Q: What surface does the binder cover?

A: A largely helical, hydrophobic patch and its neighbouring loops on a DUF3010 domain-containing protein from Pseudomonas. The binder is a nanobody. All structures here are computed, and every verdict rests on prediction rather than measured affinity.

Q: These are the sequences, each numbered consecutively from its first residue.

Target: MKICGVELSGSDAIFAIVDDGNWQECNTKKITFGDSLDRRSARFFYEAVNAFARDQHIELFAIKQRQDSGRFAGGGITFKMEAIFQLCPDADVIIVHSNTIAKDQKKNGWLRPDGMNKYQEVAYFTAKCASR

Starting binder: QVQLQESGGGLVQPGGSLRLSCAASGSISKYTFVGWYRQAPGKQREPVAISAVGDITEYAEPVKGRFTISRDNAQNKVYLQMNSLKPEDTAVYYCWLWNILTNEESWGQGTQVTVSS

Co-folded model of the target and the binder:
Amino acid sequence: MKICGVELSGSDAIFAIVDDGNWQECNTKKITFGDSLDRRSARFFYEAVNAFARDQHIELFAIKQRQDSGRFAGGGITFKMEAIFQLCPDADVIIVHSNTIAKDQKKNGWLRPDGMNKYQEVAYFTAKCASR
Amino acid sequence: QVQLQESGGGLVQPGGSLRLSCAASGSISKYTFVGWYRQAPGKQREPVAISAVGDITEYAEPVKGRFTISRDNAQNKVYLQMNSLKPEDTAVYYCWLWNILTNEESWGQGTQVTVSS
């Protein structure tokens, strides 16, 4: 199963792809939500996410539960991004609790693979957690 | 397009509870976001609680833990359960729907909530 782990951070959706448990390198490491005051930004982000899912054959987006979900900080950008992933027609979406990710990583001893950018680490552990 | 009608507002004492209801004239399942905003006298309208597709929710910090949003897509209704009410919760509460992709947006007419001893 090809799973894309997702960390929503600021205006970025950060990716790491795991195919049958193995990290798959991808040139697209993140997709950025544009100006949150521009209503066209949501449509552009939606189209980019869908194109990514089709091009990489993503079956599941595993999204780490957002930090500070009880606040509308940043104008709700991460909330909008999460909702837009839920609209993707070609991939399923799950939300993975941060405690679950941390426990899975420690239990299994996952390490960031050589060649992966450090900022993708959380997305990778999220994908590994969902692949089990 | 979709018409919204709120109910359940009123006068309540501090510490009390109210349940707001919003009836939609059509399907709410096509909207990316459904929720509640409020506007206190002399202040700008602000978000209170929003439910998005995929059963994800957001609450304004002052209401977190006290208010609960829910929706019934089958009956086209949105609810706001308000517990432990405080005088600063006094406002007109508006039901709101938004499709983020089409920009279709609807607002209710508002229901007054007054929290006073």
């Amino acid at each position: 199963m090809k799973i894309c782990g997702v960390e929503l951070s600021g205006s970025d959706a950060i990716f790491a792809i795991v195919d049958d448990g193995n990290w798959q390198e991808c040139n697209t490491k993140k997709i950025t939500f544009g100006d949150s005051l521009d209503r066209r930004s949501a449509r552009f982000f939606y189209e980019a996410v869908n194109a990514f899912a089709r091009d990489q054959h993503i079956e599941l987006f595993a999204i780490k539960q957002r930090q500070d979900s009880g606040r509308f900080a940043g104008g709700g950008i991460t909330f909008k991004m999460e909702a837009i992933f839920q609209l993707c027609p070609d991939a399923d979406v799950i939300i993975v609790h941060s405690n679950t990710i941390a426990k899975d990583q420690k239990k299994n001893g996952w390490l960031r693979p050589d060649g992966m950018n450090k900022y993708q680490e959380v997305a990778y552990f999220t994908a590994k957690c969902a692949s089990r | 397009q979709v018409q919204l009608q709120e109910s359940g507002g009123g006068l309540v004492q501090p510490g009390g509870s109210l349940r707001l209801s919003c009836a939609a004239s059509g399907s709410i399942s096509k909207y990316t976001f459904v929720g509640w905003y409020r506007q206190a006298p002399g202040k700008q309208r602000e978000p209170v609680a929003i439910s998005a597709v995929g059963d994800i929710t957001e609450y304004a910090e002052p209401v977190k833990g006290r208010f609960t949003i829910s929706r019934d897509n089958a009956q086209n209704k949105v609810y706001l359960q308000m517990n432990s009410l405080k005088p600063e919760d006094t406002a007109v509460y508006y039901c709101w729907l938004w499709n983020i992709l089409t920009n279709e947006e609807s607002w209710g007419q508002g229901t007054q909530v007054t929290v006073s001893s």

Each variant modifies the incumbent, the best design so far. Binder Phe33, in CDR1, rests against target Phe79, Lys80 and Ala83. Is the interaction likely to be reinforced by F33L?

A: No, it is likely undermined. The binder docks differently, and leucine keeps only Ala83, perhaps lacking the ring's breadth.

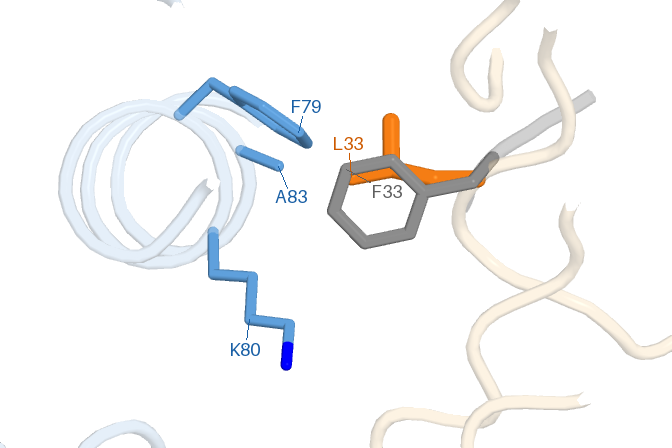
F33L beside target Phe79, Lys80 and Ala83, with the old side chain gray, the new orange and target residues blue. Only one of the repeated predictions is pictured each time, with dashes for its possible hydrogen bonds; the discussion ignores those that don't recur across predictions.

Q: In CDR2, Ile56 meets target Phe79, Glu82 and Ala83, while Thr57 grazes Arg66 and Phe79. In CDR3, Ile100 meets target Ala42, Lys80 and Ile84. How does I56F+T57G+I100L alter recognition?

A: Predicted recognition worsens greatly, and no reliable binding mode emerges. Added bulk, a looser backbone or altered branching could each be responsible.

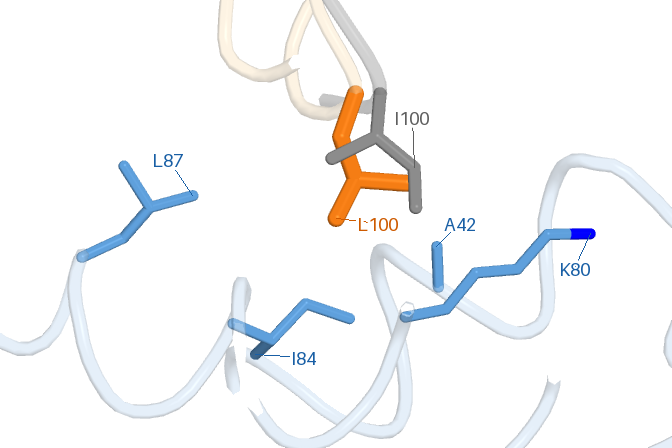
I100L overlaid near target Ala42, Lys80, Ile84 and Leu87.

Q: Binder Glu58 forms a salt bridge with target Arg66 and touches Phe72 and Phe79. True or false: changing it along with Phe33 and Ile56, as F33L+I56Y+E58V, would favor binding.

A: False; it is predicted to disfavor binding, and the placement is uncertain. Valine cannot form that bridge, but F33L already hurts alone, so blame cannot be apportioned.

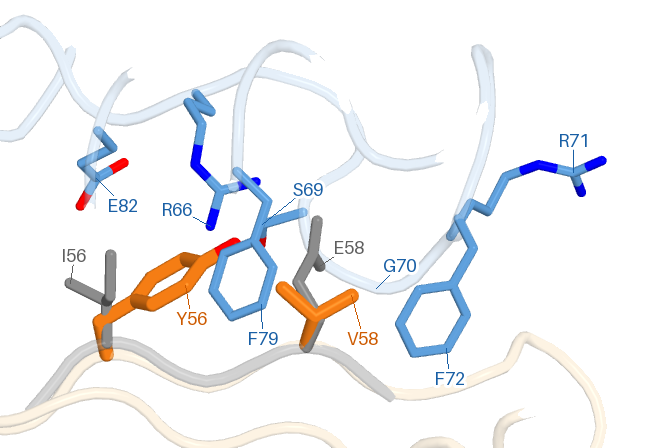
E58V and I56Y overlaid near target Arg66, Phe72, Phe79 and Glu82.

Q: Binder Ile50, in CDR2, lies against target Phe72 and Phe79. Is I50Q+I56S+E58Y, which also replaces Ile56 and Glu58, worse at binding than the incumbent?

A: No, it is predicted to be better, and becomes the incumbent. Gln50 hydrogen-bonds to the target's Gly75 backbone and touches Phe79, Ser56 hydrogen-bonds to Glu82, and Tyr58 covers Gly74, Gly75 and Phe79. The binder's Thr57 backbone also bonds to target Arg66, and framework Pro47 reaches Ala73. Together these seem to outweigh the lost salt bridge, though no single substitution can take credit.

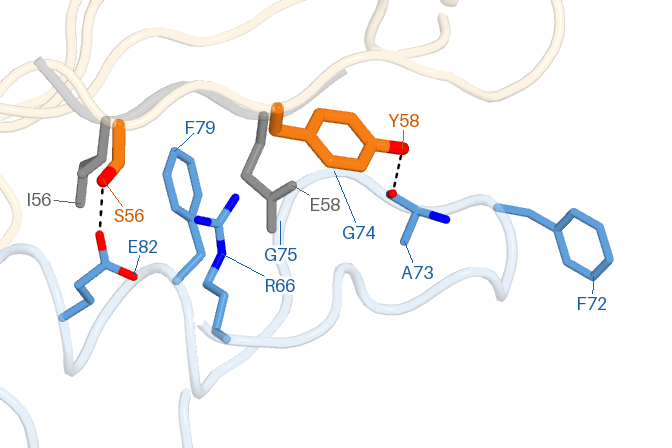
E58Y and I56S among target Arg66, Gly74, Gly75, Phe79 and Glu82.

Q: Ser56 now has that hydrogen bond to target Glu82. Would S56K compromise the binder's hold?

A: Yes, likely severely. Lysine might seem a natural partner for glutamate, yet it ends up against target Leu87 in a different pose. It may be too long to replace serine's close bond.

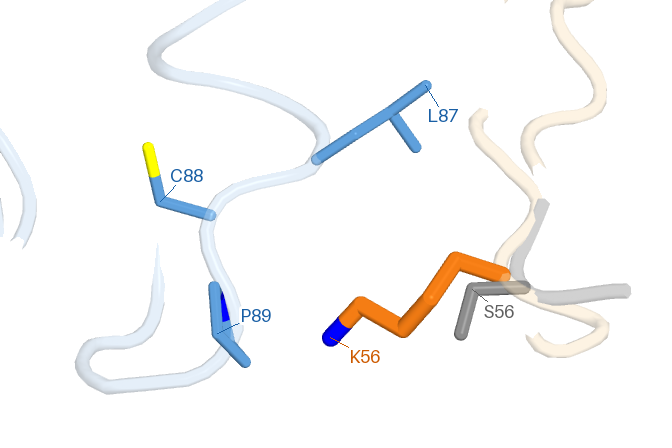
S56K overlaid near target Leu87, Cys88 and Pro89.

Q: Binder Ala52, in CDR2, touches target Phe79. Is the interaction likely to be reinforced by A52Y?

A: No, it is likely badly undermined, with no dependable pose. There is probably room for a methyl group here but not a ring.

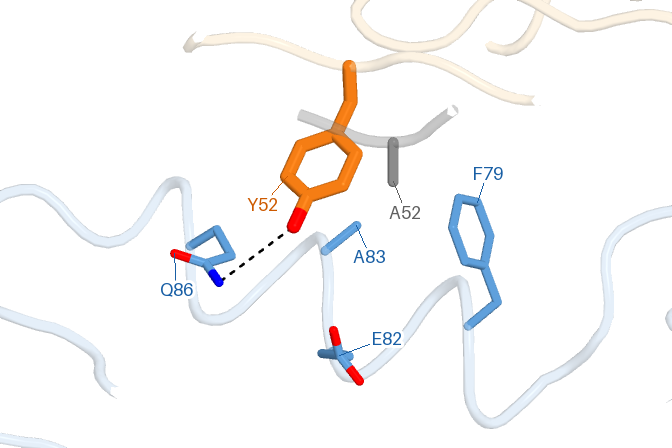
A52Y near target Phe79, Glu82, Ala83 and Gln86.

Q: Leu101, in CDR3, contacts target Ala42, Tyr46 and Leu87, while Phe33 and Gln50 share target Phe79. How does F33Q+Q50Y+L101M alter recognition?

A: Recognition worsens in the prediction, and the binder sits differently. Gln33 only brushes target Ala83 and Leu87, Tyr50 meets Ala83 and Gln86, and Met101 meets Arg43. Losing hold of Phe79 may contribute.

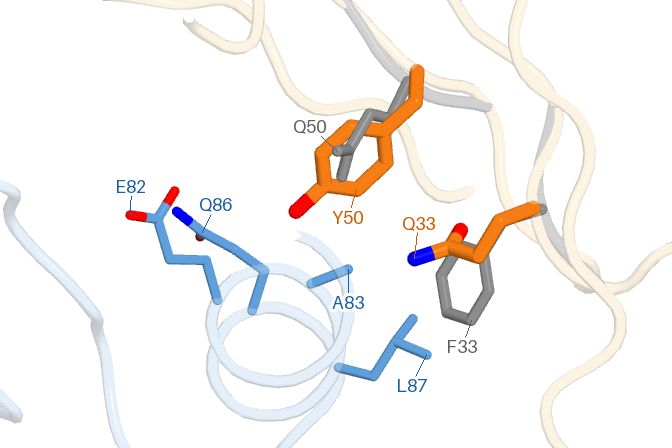
Q50Y and F33Q overlaid near target Ala83, Gln86 and Leu87.

Q: Gly54, in CDR2, just skims target Gln86. True or false: G54M would favor binding.

A: False; it is predicted to disfavor binding strongly. Methionine makes fuller contact with Gln86, so the contacts do not explain this. The loop may need glycine's backbone freedom.

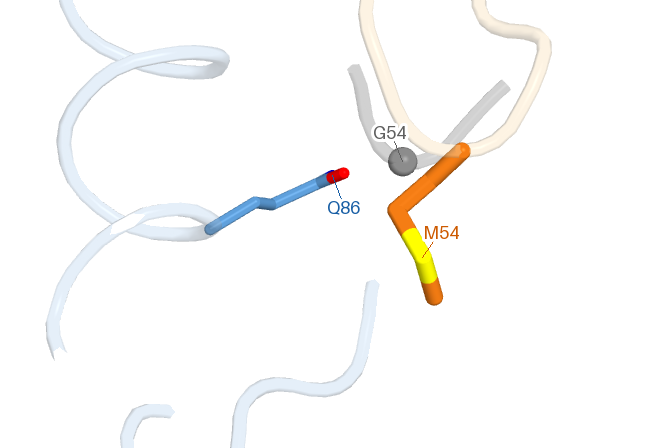
G54M beside target Gln86.

Q: Besides Gly54 near target Gln86 and Leu101 against Tyr46, there is Thr57, whose backbone bonds to Arg66. Is G54L+T57Y+L101D worse at binding than the incumbent?

A: Yes, it is predicted to be much worse. The pose slides, Leu54 and Tyr57 find no lasting partner, and Asp101 makes a backbone hydrogen bond with target Arg43. Binder Phe33 trades target Lys80 for Leu87 and Ile100 gains Tyr46, while Pro47 loses Ala73 and Val53 loses Ala83. A charge probably suits leucine's greasy site poorly, but the effects are entangled.

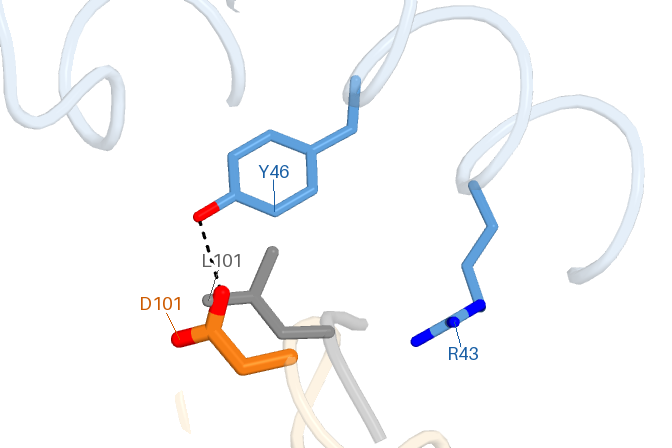
L101D overlaid near target Arg43 and Tyr46.

Q: Phe33 still spans target Phe79, Lys80 and Ala83. Would F33M compromise the hold?

A: Yes, a large loss is expected. Methionine touches target Ala83 and Leu87 in a shifted pose, and binder Pro47, Ala52 and Val53 lose Ala73, Phe79 and Ala83 respectively. Hydrophobicity alone seems insufficient.

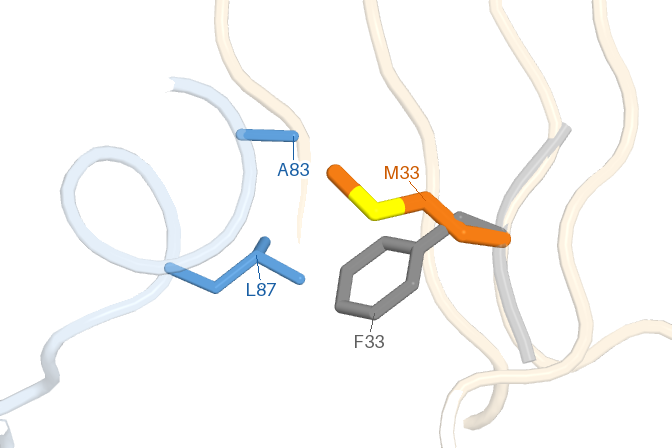
F33M overlaid near target Ala83 and Leu87.

Q: At that same site, is the interaction likely to be reinforced by F33R?

A: No, it is likely greatly undermined, and the binder has no clear placement. Arginine would put positive charge into a hydrophobic spot beside target Lys80.

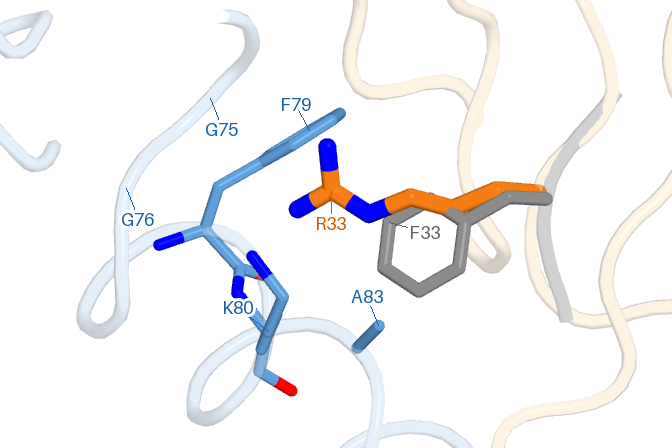
F33R overlaid near target Phe79, Lys80 and Ala83.

Q: Val53, in CDR2, leans on target Ala83 and Leu87. How does V53I alter recognition?

A: Predicted recognition is essentially unchanged, so the incumbent stays. Isoleucine keeps the same partners, although binder Pro47 loses target Ala73. The extra carbon seems tolerated without adding anything.

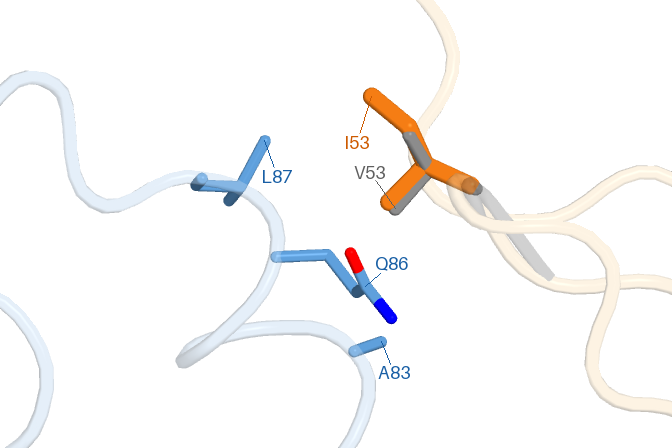
V53I beside target Ala83, Gln86 and Leu87.

Q: Leu101 sits against target Ala42, Tyr46 and Leu87. True or false: L101V would favor binding.

A: False; predicted binding suffers heavily, with no trustworthy pose. Valine is shorter and branches earlier, so it may not fill leucine's place.

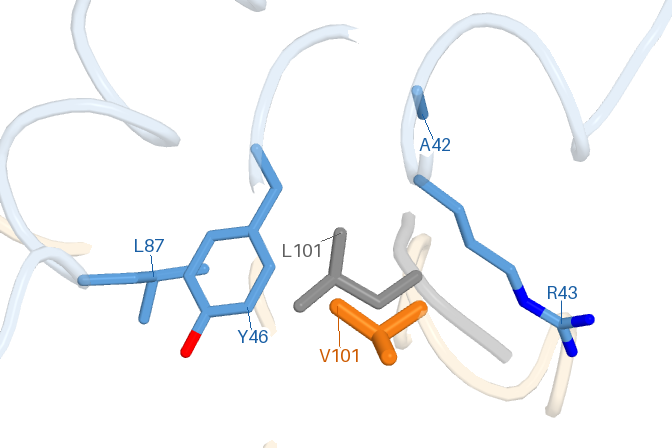
L101V overlaid near target Ala42, Arg43, Tyr46 and Leu87.

Q: Tyr58 covers target Gly74, Gly75 and Phe79. Is Y58R worse at binding than the incumbent?

A: No, it is predicted to be better, and is carried forward. Arg58 lies against target Phe72 and Phe79. Binder Ala60 gains Phe72 and Leu101 gains Arg43, while Pro47 loses Ala73. Arginine's long stem and flat, charged tip plausibly suit the aromatic rings.

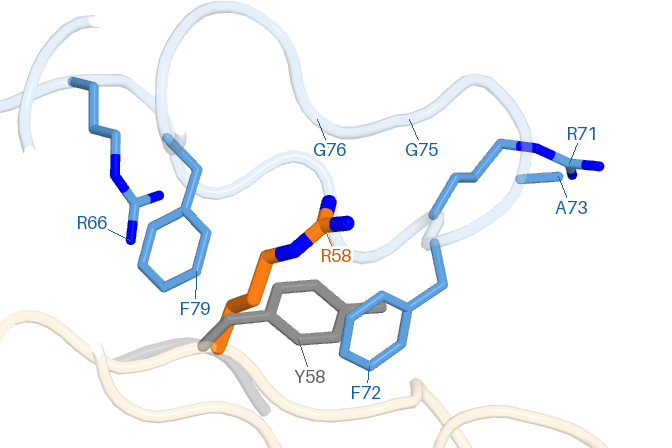
Y58R among target Phe72, Gly75 and Phe79.

Q: Phe33 meets target Phe79, Lys80 and Ala83, Val53 meets Ala83 and Leu87, and Gly54 skims Gln86. Would F33L+V53I+G54A compromise the hold?

A: Yes, likely by a lot. In a different pose, Leu33 keeps only target Ala83, and neither Ile53 nor Ala54 holds a stable contact. V53I was neutral alone, so suspicion falls on the other substitutions.

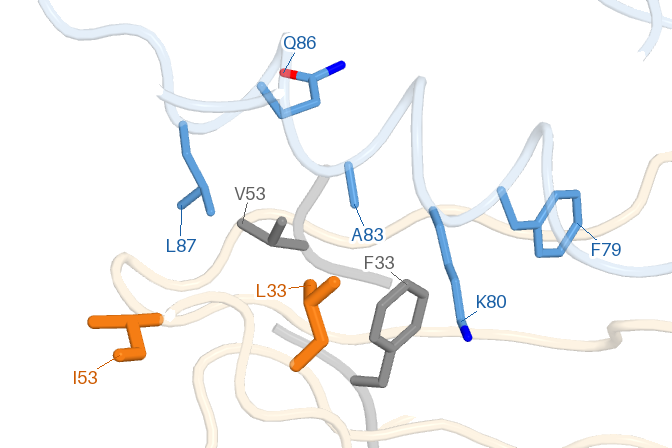
F33L and V53I near target Phe79, Lys80, Ala83 and Leu87.

Q: Leu101 now contacts target Arg43, Tyr46 and Leu87. Is the interaction likely to be reinforced by L101Y?

A: No, it is likely sharply undermined, leaving no convincing pose. Since smaller valine also fares badly, the site seems selective for leucine's size and shape.

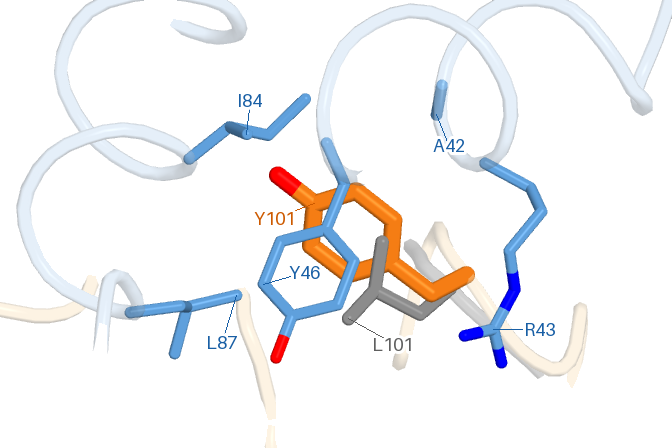
L101Y overlaid near target Arg43, Tyr46 and Leu87.

Q: Which design is best overall?

A: The one carrying I50Q+I56S+E58R, with a confidently modelled interface and far better predicted binding than the start.

Final binder: QVQLQESGGGLVQPGGSLRLSCAASGSISKYTFVGWYRQAPGKQREPVAQSAVGDSTRYAEPVKGRFTISRDNAQNKVYLQMNSLKPEDTAVYYCWLWNILTNEESWGQGTQVTVSS

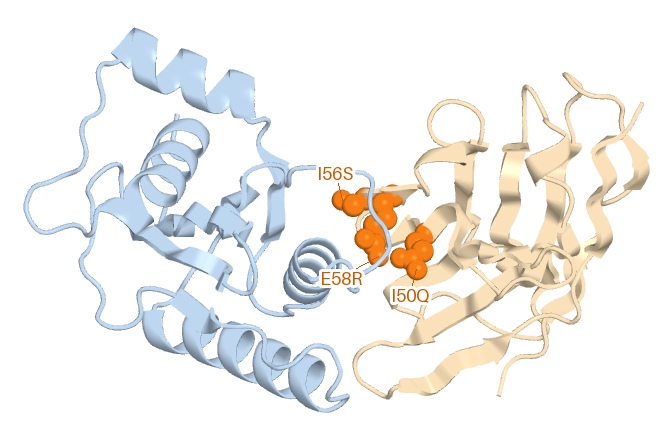
The final complex, with the target pale blue, the binder pale orange and side chains that differ from the start as orange spheres.

Q: What does this target want from a binder?

A: The predictions favor a closely fitted hydrophobic core: Phe33 across target Phe79, Lys80 and Ala83, a small Ala52 against Phe79, valine or isoleucine at 53 against Ala83 and Leu87, and Leu101 against Arg43, Tyr46 and Leu87. Binder Ile100 meets target Ala42, Lys80 and Ile84, and Trp98 meets Lys80, though neither is varied alone.

Around that core, they favor Gln50 and Arg58 against target Phe72 and Phe79, with framework Pro47 and Ala60 also touching Phe72. Small, polar Ser56 bonds to target Glu82, the Thr57 backbone bonds to Arg66, and framework Lys64 forms a salt bridge with Asp68.

They disfavor giving up the ring at binder position 33, adding bulk at 52 or 54, placing lysine at 56, and making Leu101 smaller or aromatic.